# Residue replacements in an antibody Fv designed against an eL8/eL30/eS12/Gadd45 domain protein

Target sequence: MKDKVFNYLGLAARGRLIVNGYNTCIFMAGKGKIKLIIMAEDLSENSAKKMIKLAKSRNIPYRVYGDKESLSHITGRTDSGIFGITDENITKVILEEIDHKKS

Starting Fv sequence: VH: QVQLVQSGAEVKKPGASVKVSCKASGYTSTGGAMHWVRQAPGQGLEWMGRISLDSGLTKYAPRLQDRVTMTRDTSTSTVYMELSSLRSEDTAVYYCARLNLSFKSFTFYWGQGTTVTVSS VL: DVVMTQSPLSLPVTLGQPASISCKSSQSLLDSDGDNYLNWFQQRPGQSPRRLIYEASYRGSGVPDRFSGSGSGTDFTLKISRVEAEDVGVYYCMQSLQAPYTFGQGTRLEIK

The predicted pose of the binder on its target:
Amino acid sequence: MKDKVFNYLGLAARGRLIVNGYNTCIFMAGKGKIKLIIMAEDLSENSAKKMIKLAKSRNIPYRVYGDKESLSHITGRTDSGIFGITDENITKVILEEIDHKKS
Amino acid sequence: QVQLVQSGAEVKKPGASVKVSCKASGYTSTGGAMHWVRQAPGQGLEWMGRISLDSGLTKYAPRLQDRVTMTRDTSTSTVYMELSSLRSEDTAVYYCARLNLSFKSFTFYWGQGTTVTVSS
Amino acid sequence: DVVMTQSPLSLPVTLGQPASISCKSSQSLLDSDGDNYLNWFQQRPGQSPRRLIYEASYRGSGVPDRFSGSGSGTDFTLKISRVEAEDVGVYYCMQSLQAPYTFGQGTRLEIK
């Protein structure tokens, strides 16, 4: 796959710098360990609303990128639409790549 | 005010192709996907596929995947659905639809529909 | 493909009376986070569809509270507590758990 964002997400997964699922991301955000939240574009609206509220309240950046199938394949996490990146450096790179695609 | 505005009605002959546009206007959120749904006269709704607005990745209904192509132009906030090798059963109203994933508004928007008539 | 089955397909209702529409899926629409990927749409004559209910039970923006959804897994119900004249149209359930997304056949609601 030639998508740089997916490549960085795969690297994060292999480096154990990613967690997945709503409850795990809430728990880890409470510990200050989540640096970026990625949500699938086909994630349920209820889960997306809750996660956006959490991200805003804790000043955590968030982005919608990819779908559940693609994200699960790249990260090796089954049936997940919510991912938390725990590393500051890979967060910066992912954000730069996502934000460049919009310009 | 968020709107999805589609291109006008089309009349095509069997074997031709049609390309329908869908432009987002107003305050649209970034990211997410644009879906295409069609409805033959007197019939129910059929999901055709979607295109991711940021990545450009597509997923098509298997029944249509050999004939449908979805593309996007990020500079104009426009997506396109092209259906080739048209048949009479492709006569339908074609809708684009999108979930707005903004913090304040999780609203599902539909375009006004584009009537495509395939006749000999 | 997930098959969505609605009943009844035709629903004549007396104005002001309740209405109920059933939707059943060929497999569970519940994901690992406990969300049901079931939507209800209303299509009035000559109009684009509009979403009434998402995730089985949540009303969309601007949808009157006389509309309610219930159910989980494979069995879902849309209820209208008091049918109004403006409720005439076709109602569709749709699953969005896995592609291809699929709709029920539609239930035509009419005032008798």

The target was a ribosomal protein eL8/eL30/eS12/Gadd45 domain-containing protein from Eubacteriales. Binder residues are marked HC (heavy chain) or LC (light chain), and unmarked residues belong to the target. Numbering is sequential along each chain.

The site combined acidic residues (Glu41, Glu45, Asp67, Glu69), lysines (Lys49, Lys56, Lys68, Lys102), a polar stretch around Ser44 and Asn46, and nonpolar surface at Phe6, Ile52, Val64 and Tyr65. All structures were computed, and every statement about binding is a prediction from a modeled interface score, not a measurement. Each candidate was made from, and compared with, the best design up to that point, termed the reference.

## HC p.Arg50Pro + HC p.Lys59Arg

In the starting design, HC Arg50 formed a salt bridge with Asp67, and HC Lys59 formed one with Glu69. With both CDR-H2 residues replaced, predicted binding was far weaker. The complex could not be modeled reliably. Proline removed a positive charge and may have distorted the backbone, but the effects of the two replacements were not separated.

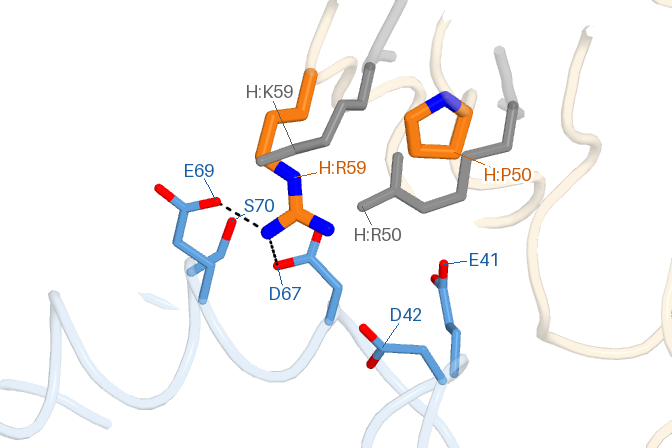
HC p.Arg50Pro + HC p.Lys59Arg, with old side chains in gray, new ones in orange and target residues, including Asp67 and Glu69, in blue. Only one of the repeated predictions is pictured each time, with dashes for its possible hydrogen bonds; some don't hold up in repeat predictions, and the text doesn't count them.

## HC p.Ser52Arg + HC p.Phe103Trp

HC Ser52 had hydrogen-bonded to Glu41, while HC Phe103 in CDR-H3 lay against Lys56. This candidate was far inferior by the score. No trustworthy binding arrangement emerged. Both side chains grew, so crowding at either position was a possible cause.

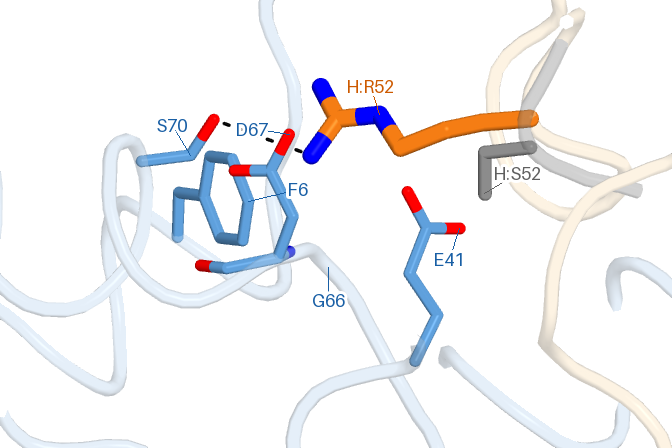
HC p.Ser52Arg near target Phe6, Glu41 and Asp67.

## LC p.Ser96Asn

LC Ser96, in CDR-L3, had no persistent contact with the target. Asparagine gave stronger predicted binding, and the candidate became the reference. LC Asn96 also lacked a persistent contact, although LC Asp35 gained a hydrogen bond to Asn46. The benefit was probably indirect, perhaps through the positioning of CDR-L1.

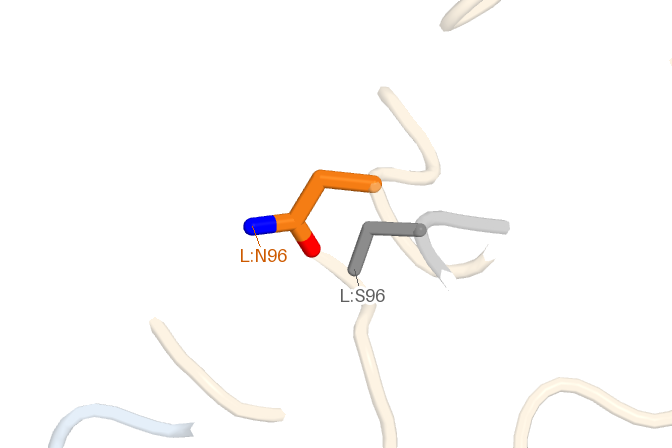
LC p.Ser96Asn, with no target residue near enough to be drawn.

## HC p.Phe106Ile + LC p.Asp35Asn

HC Phe106 in CDR-H3 had rested against Glu45, Lys49 and Ile52, and LC Asp35 in CDR-L1 had hydrogen-bonded to Ser44, Asn46 and Ser47. The pair was superior by the score, and both replacements were carried forward.

HC Ile106 retained Glu45 and Lys49, while HC Leu101 shifted from Val64 to Ile52. LC Asn35 kept the bonds to Ser44 and Ser47. HC Thr74 gained a hydrogen bond to the Lys101 backbone, and LC Tyr54 lost one to Lys49. The smaller isoleucine may have let CDR-H3 settle against the target helix, although this candidate alone could not apportion the gain.

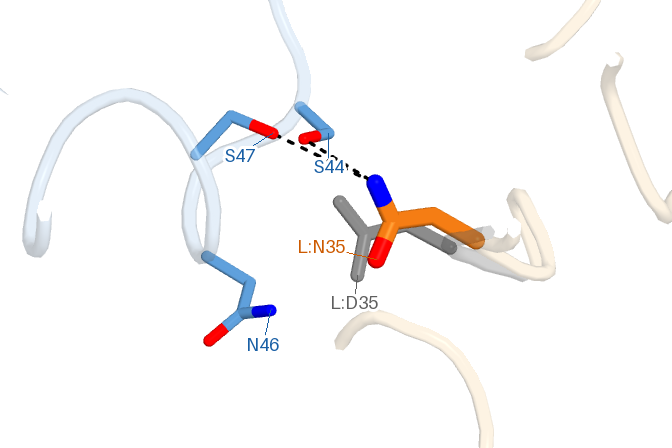
LC p.Asp35Asn beside target Ser44, Asn46 and Ser47.

## HC p.Asp54Asn

HC Asp54 in CDR-H2 had contacted Tyr65 and formed a salt bridge with Lys102. Predicted binding was weaker with the amide. HC Asn54 still met Tyr65 and added a hydrogen bond to the Val64 backbone, but no longer engaged Lys102. Because the two side chains are similar in size, the lost charge pairing was the likely cause.

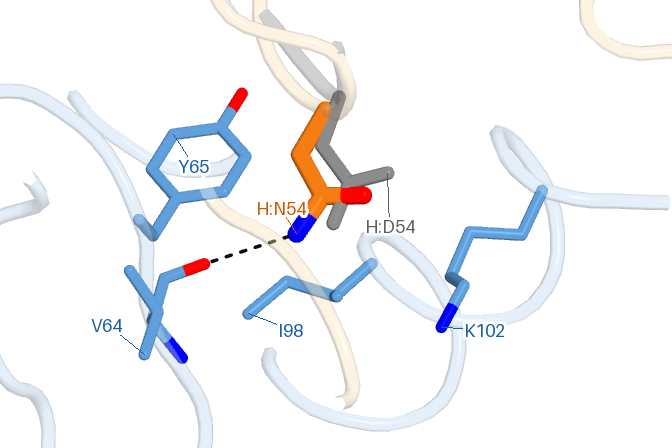
HC p.Asp54Asn with target Val64, Tyr65 and Lys102.

## LC p.Glu55His

In CDR-L2, LC Glu55 had lain along Ser44, Glu45 and Asn46, hydrogen-bonding to the backbone of the last two. The histidine candidate scored as inferior. It touched the same residues but lost the Asn46 backbone bond, and a new bond from LC Asn35 to Asn46 did not compensate. A carboxylate probably suited the site better because it can accept bonds from adjacent backbone amides at the start of a helix.

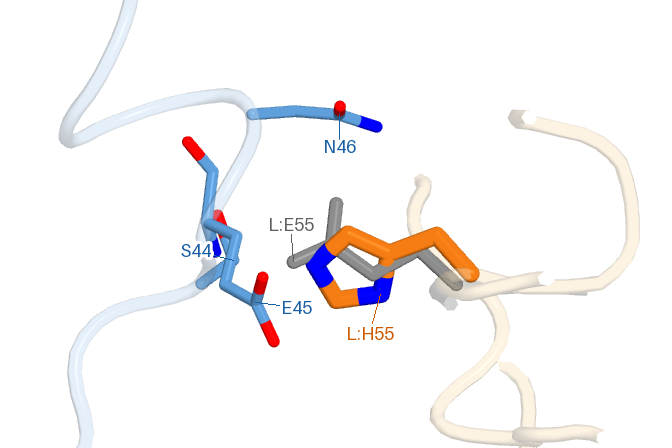
LC p.Glu55His alongside target Ser44, Glu45 and Asn46.

## HC p.Leu101Val

HC Leu101 in CDR-H3 had made nonpolar contact with Ala48 and Ile52. Shortening it left predicted binding much weaker. HC Val101 met Lys49 instead; HC Thr74 lost its bond to Lys101, and LC Tyr58 lost its packing against Asn46. The β-branched valine apparently could not reach far enough to cover the hydrophobic patch.

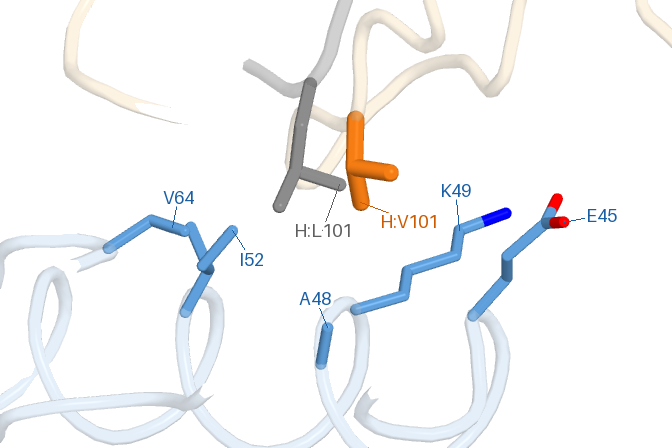
HC p.Leu101Val near target Ala48, Lys49 and Ile52.

## HC p.Arg50Asn

In the reference, HC Arg50 formed salt bridges with both Glu41 and Asp67. By the score, asparagine was far inferior. HC Asn50 made no lasting contact with the target. This single replacement suggested that the acidic pair needed a long, positively charged partner, consistent with the earlier proline-containing candidate.

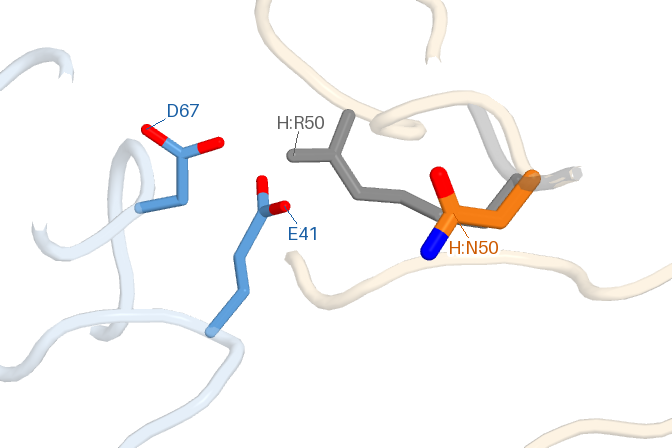
HC p.Arg50Asn with target Glu41 and Asp67.

## HC p.Phe103Asp

The ring of HC Phe103 had leaned on Lys56. Predicted binding was stronger with aspartate, which entered the reference. HC Asp103 formed a salt bridge with Lys56 and also contacted Ile52 and Lys53. In addition, HC Leu101 reached Lys49, and HC Thr74 met Lys102. A small acidic residue probably complemented this lysine-rich helix face better than an aromatic ring did.

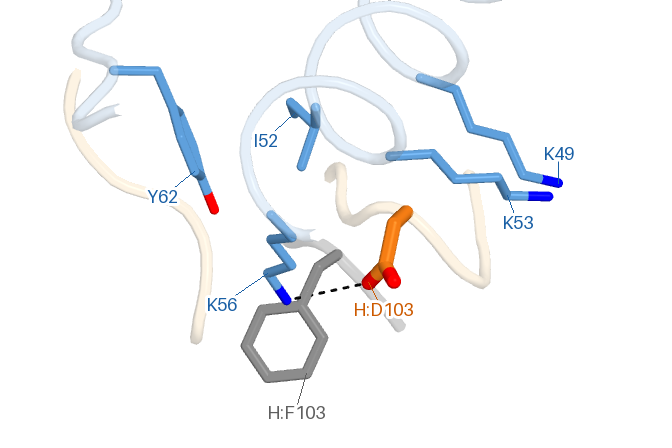
HC p.Phe103Asp beside target Lys49, Ile52, Lys53 and Lys56.

## HC p.Ser55Glu + LC p.Tyr58Phe

HC Ser55 in CDR-H2 had touched Tyr65, and LC Tyr58 in CDR-L2 had both packed against and hydrogen-bonded to Asn46. Predicted binding was essentially unchanged, so the reference was retained. HC Glu55 kept Tyr65 and bonded to the Gly66 backbone, but brought its negative charge near Glu41. LC Phe58 kept the packing without the hydrogen bond, and HC Thr74 lost contact with Lys102. Gains and losses may have canceled.

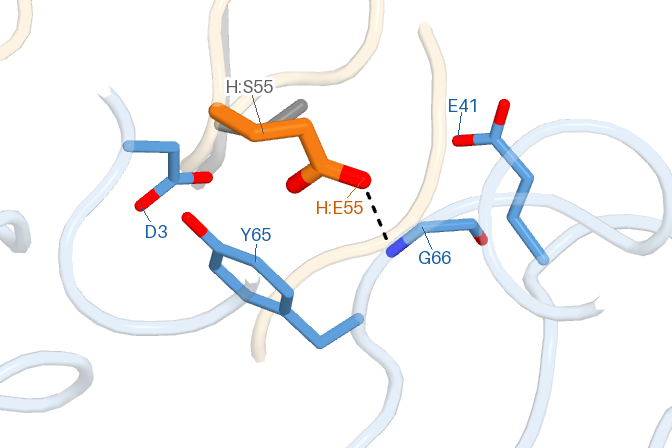
HC p.Ser55Glu near target Glu41, Tyr65 and Gly66.

## HC p.Ile106Phe

This replacement restored the starting residue where HC Ile106 had contacted Glu45 and Lys49. The reversion was inferior by the score. HC Phe106 lay against Lys49 and Ile52, and LC Tyr54 regained its bond to Lys49. However, HC Leu101 lost both Lys49 and Ile52, and HC Asp103 lost Ile52. Tested alone here, the ring appeared to displace its loop neighbors from the helix.

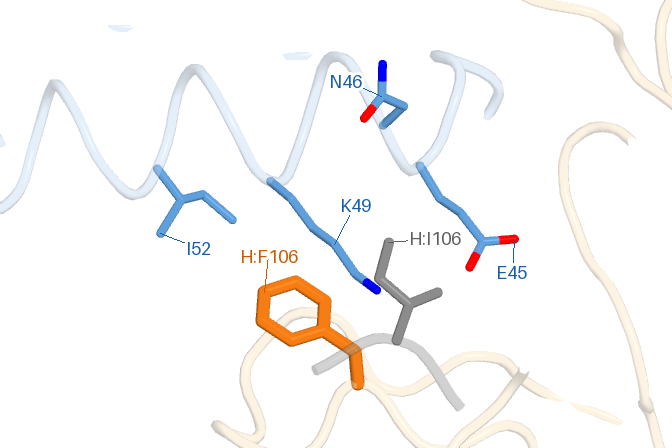
HC p.Ile106Phe with target Glu45, Lys49 and Ile52.

## HC p.Gly32Ser + HC p.Ile106Phe

HC Gly32 in CDR-H1 had only grazed Glu41 and Val64, while HC Ile106 met Glu45 and Lys49. Together, the replacements gave far weaker predicted binding. HC Phe106 covered Ala48, Lys49 and Ile52, its neighbors lost the same helix contacts as before, and HC Leu101 moved to Val64. HC Ser32 remained peripheral, so its contacts did not explain the larger loss; a backbone preference for glycine was one possibility.

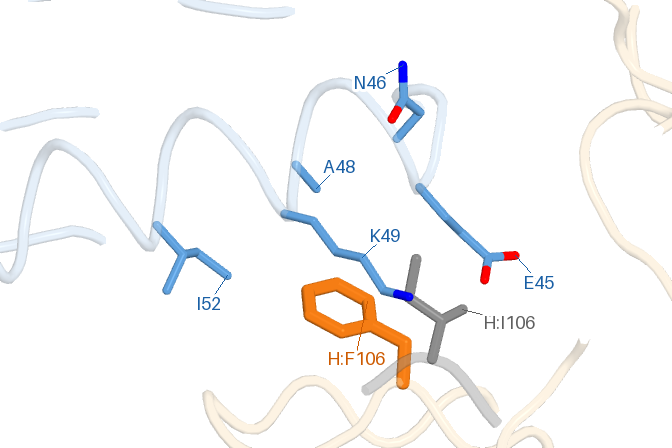
HC p.Ile106Phe near target Glu45, Ala48, Lys49 and Ile52.

## HC p.Lys104Trp

HC Lys104 in CDR-H3 had made only marginal contact with Lys49. The tryptophan candidate proved far inferior by the score. The indole merely brushed Lys49 and Lys53, while HC Leu101 lost Lys49, HC Asp103 lost Ile52 and HC Thr74 lost Lys102. Its bulk may have unseated the loop without supplying useful packing.

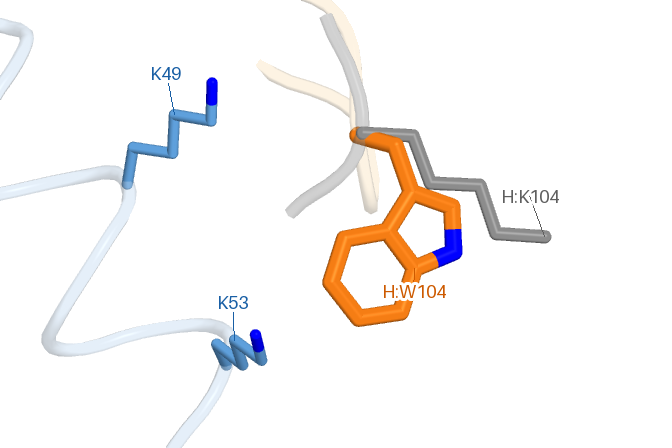
HC p.Lys104Trp beside target Lys49 and Lys53.

## HC p.Gly31Trp + HC p.Ile106Arg

HC Gly31 in CDR-H1 had scarcely reached Val64 and Lys102, whereas HC Ile106 rested on Glu45 and Lys49. Predicted binding became much weaker. HC Trp31 packed against Ile52 and Val64, and HC Arg106 placed a positive charge beside Lys49. HC Leu101 lost Lys49 and Ile52, and HC Asp54 lost Tyr65, although LC Asp33 gained bonds to Ser44 and Ser47. Charge repulsion, competition for Ile52, or both could have been responsible.

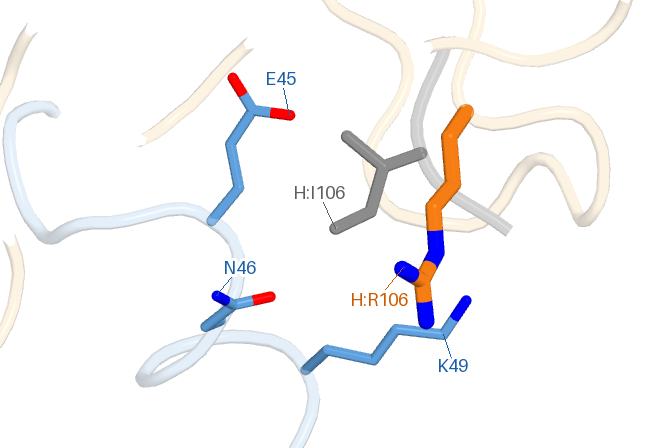
HC p.Ile106Arg with target Glu45, Asn46 and Lys49.

## HC p.Ala33His + HC p.Ile106Arg

HC Ala33 in CDR-H1 had lightly touched Glu41, and HC Ile106 again began against Glu45 and Lys49. The score placed this candidate far below the reference. HC His33 and HC Leu101 now pressed against Glu41, which lost its salt bridge to HC Arg50 and lay near the like-charged HC Asp54. HC Arg106 hardly engaged the helix. Disruption around Glu41 and the loss of isoleucine packing were both plausible causes, and neither was isolated.

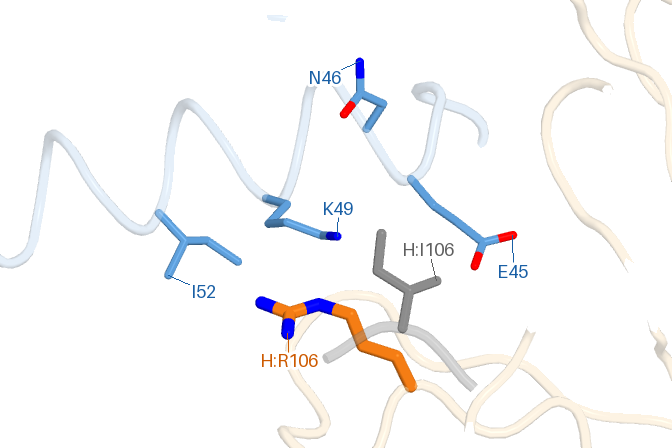
HC p.Ile106Arg near target Glu45, Lys49 and Ile52.

## HC p.Thr30Asn + HC p.Ser52Asn

HC Thr30 in CDR-H1 had skirted Val64 and Lys102, and HC Ser52 had hydrogen-bonded to Glu41. The candidate was comparable by the score and was not adopted. HC Asn30 stayed at the margin near Val64, while HC Asn52 preserved the Glu41 bond. A compact amide could apparently stand in for the serine hydroxyl.

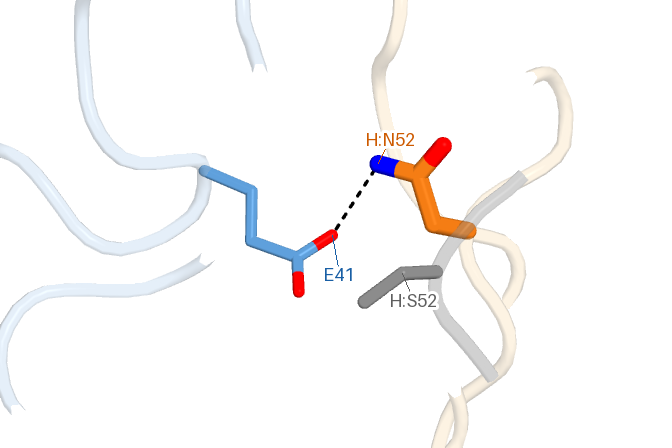
HC p.Ser52Asn beside target Glu41.

## LC p.Tyr37Glu

LC Tyr37 in CDR-L1 had contacted Ser44 and hydrogen-bonded to Lys68. With glutamate, predicted binding stayed about level, and the reference was kept. LC Glu37 retained the Ser44 contact but not the bond. Either that bond contributed little, or longer-range attraction to Lys68 offset its loss.

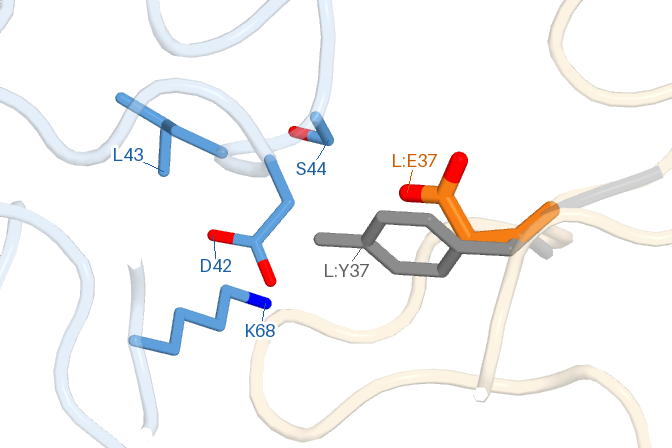
LC p.Tyr37Glu with target Asp42, Ser44 and Lys68.

## HC p.Phe103Asp + HC p.Phe106Ile + LC p.Asp35Asn + LC p.Ser96Asn

The best design overall carried these four replacements. Its predicted binding was far stronger than that of the starting Fv, and its interface was modeled with confidence.

Final Fv sequence: VH: QVQLVQSGAEVKKPGASVKVSCKASGYTSTGGAMHWVRQAPGQGLEWMGRISLDSGLTKYAPRLQDRVTMTRDTSTSTVYMELSSLRSEDTAVYYCARLNLSDKSITFYWGQGTTVTVSS VL: DVVMTQSPLSLPVTLGQPASISCKSSQSLLDSDGNNYLNWFQQRPGQSPRRLIYEASYRGSGVPDRFSGSGSGTDFTLKISRVEAEDVGVYYCMQNLQAPYTFGQGTRLEIK

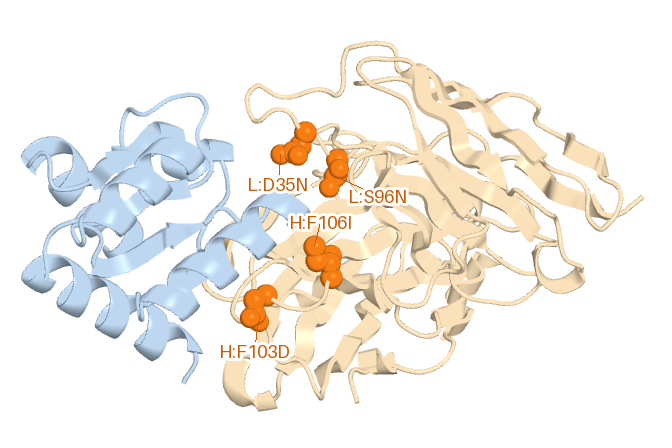
The final complex, with the target in pale blue, the binder in pale orange and side chains that differ from the start as orange spheres.

## What the predictions favored

The predictions favored matching the target's charges patch by patch. HC Arg50 supplied a long cation for Glu41 and Asp67, with HC Lys59, never tested alone, pairing with Asp67 and Glu69. Aspartates were preferred opposite lysines: HC Asp54 for Lys102 and HC Asp103 for Lys56. The carboxylate of LC Glu55 suited the backbone of Glu45 and Asn46.

Against the helix bearing Lys49 and Ile52, the favored side chains were aliphatic, with the reach of HC Leu101 and the moderate size of HC Ile106. LC Asn96 appeared to help indirectly, and LC Asn35 provided a polar partner for Ser44, although its separate contribution was unknown. HC Thr30, HC Ser52, HC Ser55, LC Tyr37 and LC Tyr58 each tolerated a replacement, mostly within pairs, without predicted gain.

The predictions disfavored neutralizing HC Arg50, HC Asp54 or LC Glu55, shortening HC Leu101, and placing a large aromatic residue at HC Lys104 or HC Ile106. On the evidence of paired replacements only, they also argued against arginine at HC Ser52 or HC Ile106 and against enlarging HC Gly31, HC Gly32 or HC Ala33.